# A minibinder for an enterobacterial DUF5405 protein

A leucine near the start of a helix stood out on the target, a DUF5405 domain-containing protein from Enterobacteriaceae. Both interface helices of the 93-residue starting minibinder gathered around it, at one end of a largely hydrophobic site. All structures here were modelled, and every effect comes from a computed assessment of the interface, untested by experiment.

Target sequence: MSYLIANNYRIDLAPEDAGSAEYSLYRRSYSNSEHSFSLAALYEDKALLVRDIISDEIFRQVLTRGVNSLSEICTITDDIVTECIDVFSALEGVKSKSCR

Starting design: SKSAVEAFISTIEEVLALFAYLAKAASGDEDDDDSSITAKFFVEDDDDGWRVDVEIKAPRGIRDDVERVVRRVAELFERLFGIKVRVEVNAID

A model of the two together, with the target as the first chain:
């Protein structure tokens, strides 16, 4: 299963040597022709991670695709919400298994 | 949790700022500031968890889009973090 959101963000569980961080966020560049992800941030707090994904993706769509329609922003937001729910449901399943 | 409330408020504020910016761009320039979006957040920590009441005033032409986005973000934060969000979006003419 892929932990991708908007095909631009990948969420992994943080490595054990990352201190108190629980999640790693990998992000595609806004403007490069490369399709690789780079580490953007480490998060203790899932809420801050979710906040940052929403804000960054909406801003990215405005900047890179010239999105200028409020109805299109609504659609983008709806897709992000749906994918976040799916991704974090999957990540909770992985965490539960590793505790057992 | 408190951080989920803070993250929710921050997200809403950024989205509304973008909506205000896009609405002014669609009108052709920034000749007047009468078409602004304002938001008030009322936060309580009660026995069932954190609660946020959101009151938004938005221009009539964008009011429905504003409500749709805010309710979807609220649903996400309710589903992921268990905060309770009530949303009211009123039009200003």
């Amino acid at each position: 299963m892929s932990y991708l959101i908007a095909n631009n963000y990948r969420i992994d569980l943080a490595p054990e040597d990352a201190g108190s961080a629980e999640y790693s966020l990998y992000r595609r560049s806004y403007s490069n022709s490369e399709h690789s992800f780079s580490l953007a941030a480490l998060y203790e707090d899932k809420a801050l991670l979710v906040r940052d994904i929403i804000s960054d993706e909406i801003f990215r769509q405005v900047l890179t695709r010239g999105v200028n329609s409020l109805s299109e922003i609504c659609t983008i937001t709806d897709d992000i919400v749906t994918e976040c729910i799916d991704v974090f449901s999957a990540l909770e399943g992985v965490k539960s298994k590793s505790c057992r | 949790s408190k951080s989920a409330v803070e993250a929710f408020i921050s997200t809403i504020e950024e989205v509304l700022a973008l909506f205000a910016y896009l609405a002014k761009a669609a009108s052709g320039d920034e000749d007047d500031d009468d078409s602004s979006i304002t938001a008030k957040f009322f936060v309580e920590d009660d026995d069932d968890g954190w609660r946020v009441d959101v009151e938004i005033k938005a221009p009539r032409g964008i009011r429905d889009d504003v409500e749709r986005v805010v309710r979807r973000v609220a649903e996400l934060f309710e589903r992921l973090f268990g905060i309770k969000v009530r949303v009211e979006v009123n039009a200003i003419d």

Mutations are always in the binder, and each was made on the best design so far.

## 1. F19M

F19M, in helix 1, increased predicted affinity and was carried forward. Methionine kept phenylalanine's contacts with target L70, the leucine described above, and I73. Nearby, binder V15 gained target I58, and binder L18 traded target V62 for F59. A flexible side chain may have let the helix settle better than a rigid ring did.

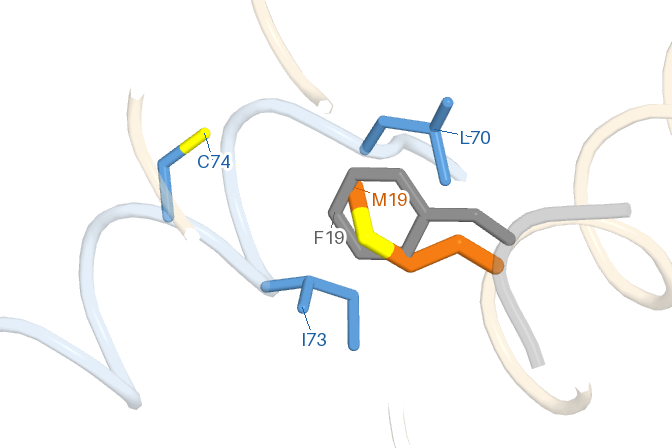
F19M beside target L70, I73 and C74, with the old side chain gray, the new one orange and target residues blue. Here and below, any dashes link polar atoms that lie close in one sampled model; the description keeps to bonds found in a majority of the models.

## 2. M19L

The M19L mutant ranked worse, so methionine stayed. Leucine still touched target L70 and I73, but the contacts that binder V15 and L18 had just gained disappeared. Since both side chains are hydrophobic, the difference probably lay in shape: leucine branches where methionine is slender.

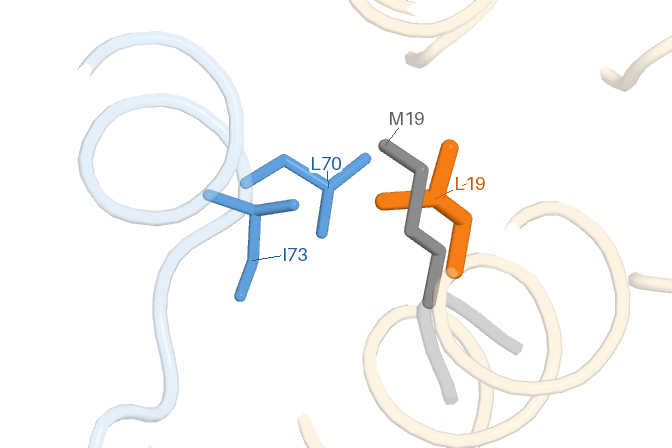
M19L with target L70 and I73.

## 3. R72S

R72S, in helix 2, left predicted affinity about the same and was not kept. Arginine had formed a salt bridge with target D78, hydrogen-bonded to T82 and lain against T77 and V81. Serine made only a hydrogen bond to D78. Either that was enough, or the arginine's extensive contacts contributed little overall.

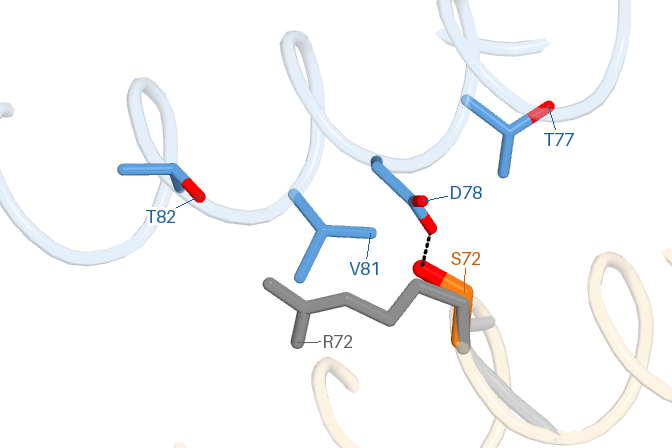
R72S with target T77, D78, V81 and T82.

## 4. L76A

The ranking held steady with L76A, and helix 2 retained its leucine. That side chain had reached target V50, V81, C84 and I85, whereas alanine reached only V81. New contacts from binder F77 to target R51 and from binder L80 to target V50 may have compensated.

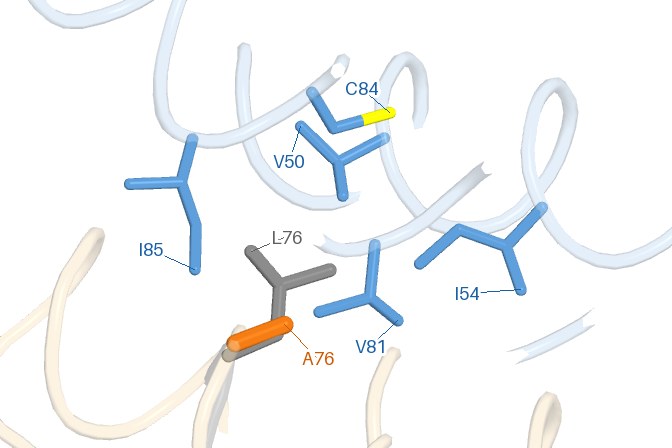
L76A among target V50, I54, V81, C84 and I85.

## 5. D65E

Lengthening an acidic side chain in helix 2 with D65E made no real difference to the ranking, and aspartate remained. Both residues rested against target L70 and C74. The extra methylene kept the same charge and found no new partner.

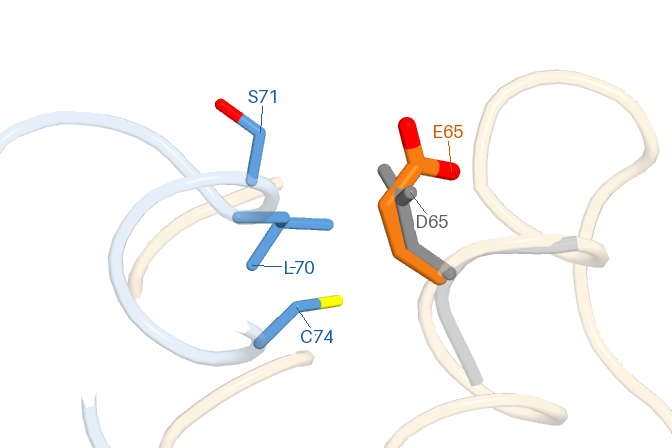
D65E near target L70, S71 and C74.

## 6. L18I

L18I ranked level with the best design so far and was set aside. In helix 1, leucine had touched target I58 and F59, while isoleucine held only I58. Binder Y21 also lost target V62, suggesting that neither lost contact was essential.

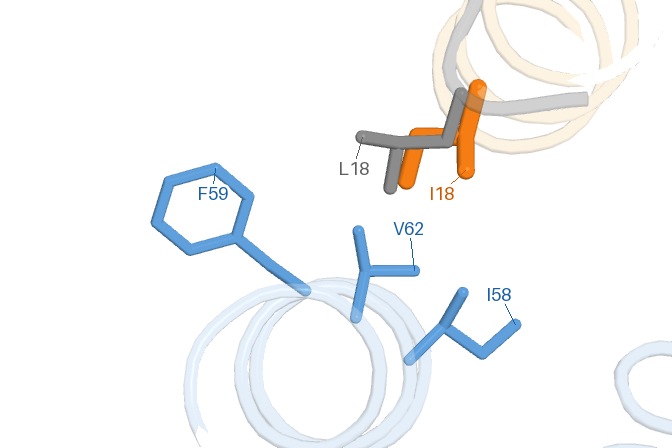
L18I facing target I58, F59 and V62.

## 7. V15I

Predicted affinity was essentially unchanged by V15I, which was not adopted. Both branched side chains met target I58 from helix 1. Neighbouring binder L18 moved from target I58 and F59 to V62, so the added bulk seemed to rearrange the packing without improving it.

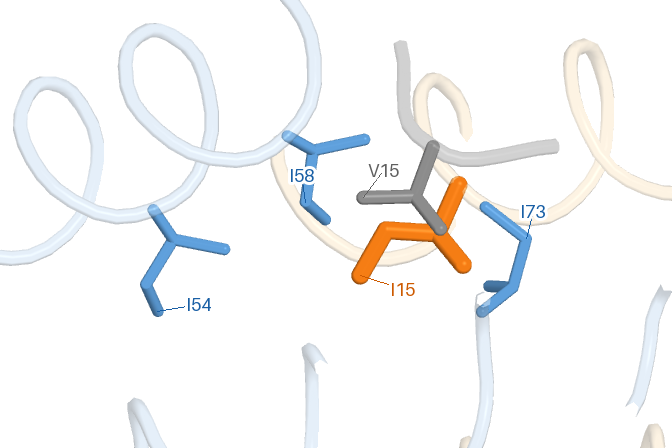
V15I with target I54, I58 and I73.

## 8. A7D

A7D, early in helix 1, decreased predicted affinity sharply and was discarded. Alanine had sat against target A47. Aspartate kept that contact, touched target L48 and hydrogen-bonded to its backbone, but also brought a negative charge close to target D45. Repulsion, and the cost of stripping water from a carboxylate, probably outweighed those gains and a new salt bridge between binder E14 and target R51.

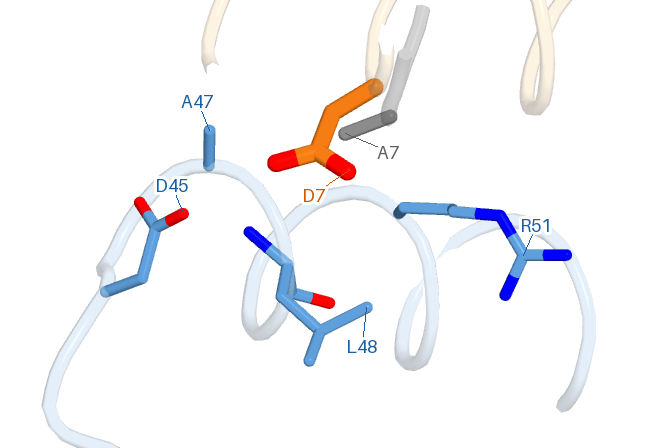
A7D beside target D45, A47, L48 and R51.

## 9. M19E

With M19E the design ranked worse, and methionine again stayed. Glutamate touched target L70 but lost I73, and binder S10, E14 and V15 also gave up contacts. Although similar to methionine in length, glutamate has a charged tip, which likely suited this hydrophobic patch poorly.

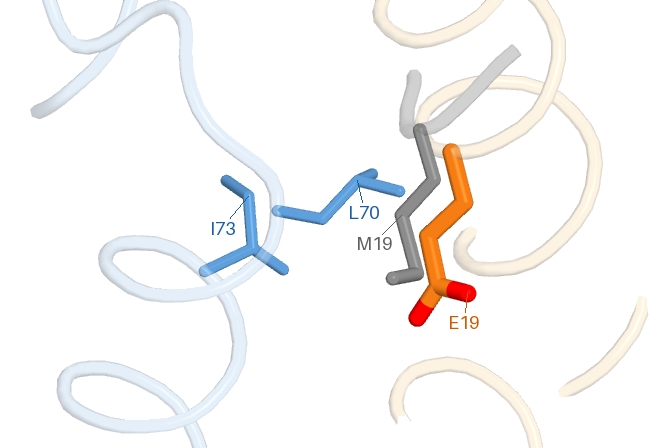
M19E against target L70 and I73.

## 10. T11S

T11S had no appreciable effect on predicted affinity and was not carried forward. Serine preserved threonine's contact from helix 1 to target I54, so the missing methyl group appeared dispensable.

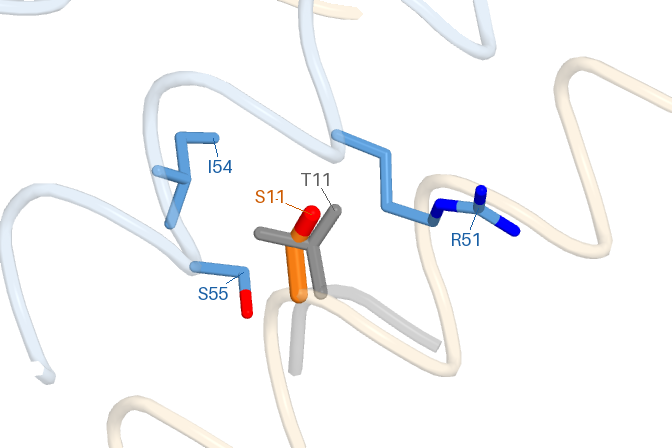
T11S near target R51, I54 and S55.

## 11. V73P

The V73P mutant ranked about as well as the best design so far, which kept its valine. Valine had only grazed target T77 and V81, while proline made fuller contact with both. Meanwhile binder T11, E14 and V15 lost contacts. Proline tends to distort helices, and placing it within helix 2 may have traded gains here for losses elsewhere.

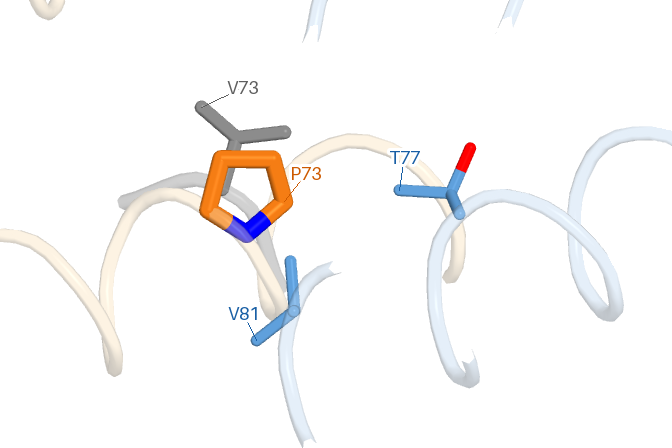
V73P with target T77 and V81.

## 12. L22V

L22V, late in helix 1, left the ranking much as it was and was not retained. Leucine had touched target L70 and I73. Valine kept both and added V62 and the loop residues N68 and S69, but having more neighbours brought no predicted benefit.

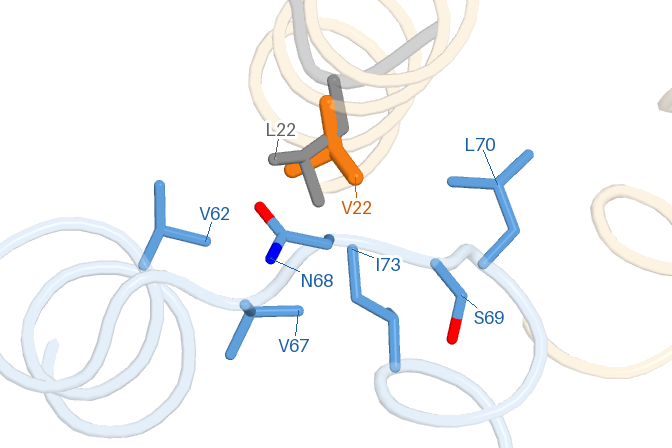
L22V with target V62, V67, N68, S69, L70 and I73.

## 13. E14N

Predicted affinity increased with E14N, and this mutant, which also carried F19M, became the best design so far. Asparagine, like glutamate, lay against target S55 from helix 1 and hydrogen-bonded to it. The contacts therefore did not explain the gain. A shorter, neutral amide may have made the same bond at a lower cost in lost water and flexibility.

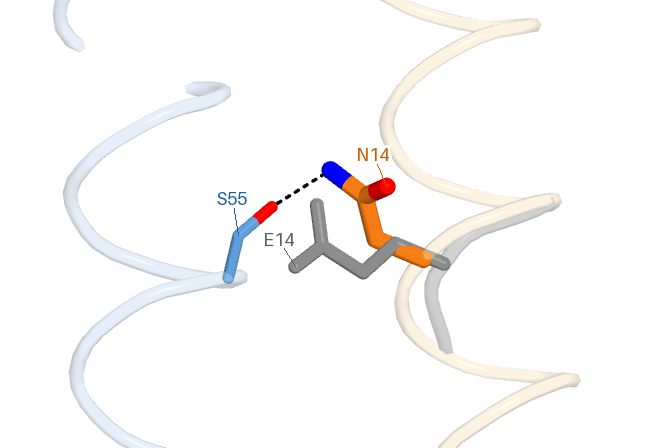
E14N beside target S55.

## 14. L22I

L22I ranked worse than the new best design and was dropped. Leucine now touched target N68, S69, L70 and I73, and isoleucine met the same residues, although binder Y21 lost target V62. The contacts offered no clear cause. Branching near the backbone was unlikely to be the whole reason, since valine had been tolerated before E14N was introduced.

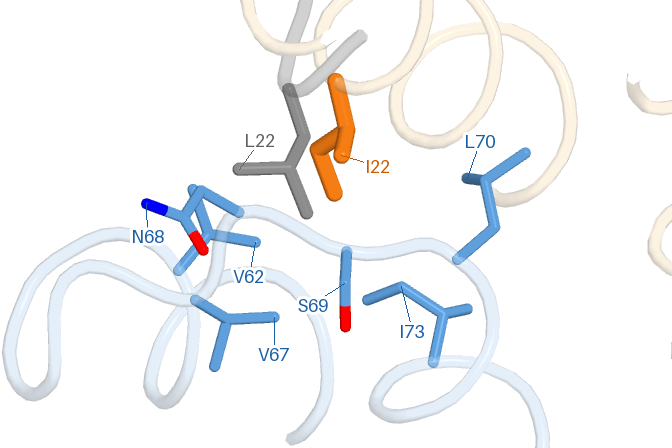
L22I with target V62, V67, N68, S69, L70 and I73.

## 15. L76G

L76G decreased predicted affinity, so leucine stayed. In place of leucine's contacts with target V50, V81, C84 and I85, glycine merely brushed V81 and I85. Because alanine had been tolerated earlier, lost bulk alone seemed an incomplete explanation. Glycine may have removed the last useful packing or loosened helix 2.

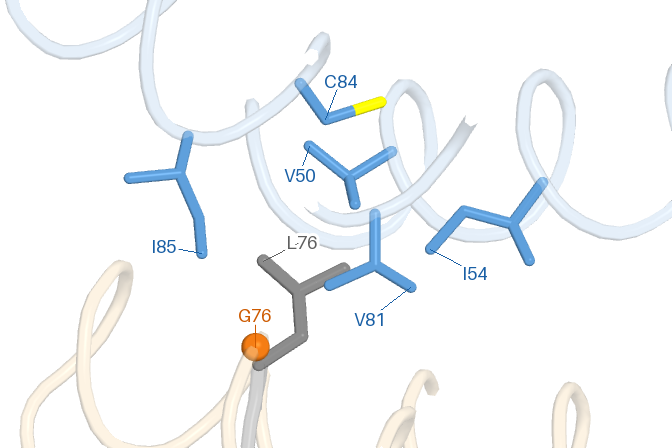
L76G among target V50, I54, V81, C84 and I85.

## 16. S3I

No meaningful change in ranking followed S3I, and serine remained. At the start of helix 1, serine had hydrogen-bonded to target D45. Isoleucine replaced that bond with nonpolar contacts to target D45 and L48, apparently an even exchange.

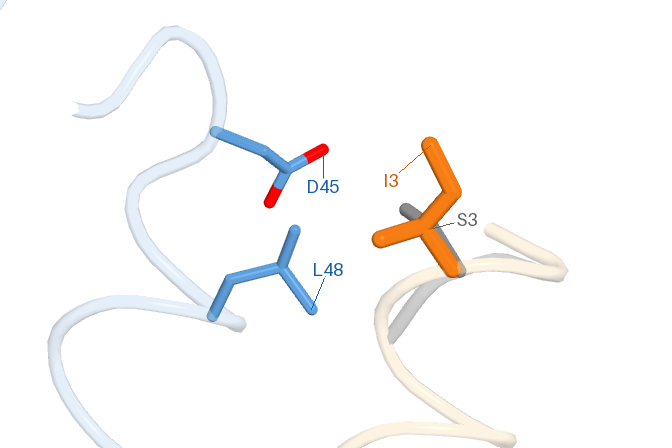
S3I near target D45 and L48.

## Final design and target preferences

The best design overall was the one from mutant 13, carrying F19M+E14N. It ranked far better than the starting design, and its interface was predicted with confidence.

Final design: SKSAVEAFISTIENVLALMAYLAKAASGDEDDDDSSITAKFFVEDDDDGWRVDVEIKAPRGIRDDVERVVRRVAELFERLFGIKVRVEVNAID

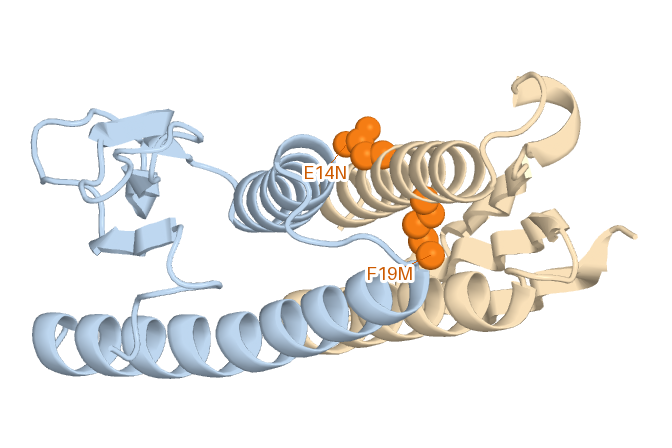
The final complex, with the target pale blue, the binder pale orange and side chains that differ from the start shown as orange spheres.

The predictions favored two helices covering the target's hydrophobic surface. Binder V15 and L18 covered target I58, while binder M19 and L22 met target L70 and I73. On helix 2, binder L76, F77, L80 and F81 spanned the patch around target V50, I85 and F88, though of these only L76 was varied.

The clearest preferences were for a flexible, nonpolar methionine at binder position 19 and a neutral hydrogen-bonding asparagine at position 14, facing target S55. Small, uncharged alanine suited position 7, leucine or valine suited position 22, and leucine or alanine suited position 76. Conservative changes at positions 11, 15, 18 and 65 were tolerated, as was giving up the salt bridge at 72.

The predictions argued most strongly against an acidic residue at binder position 7, close to target D45. They also disfavored phenylalanine, leucine or glutamate at 19, isoleucine at 22 and glycine at 76.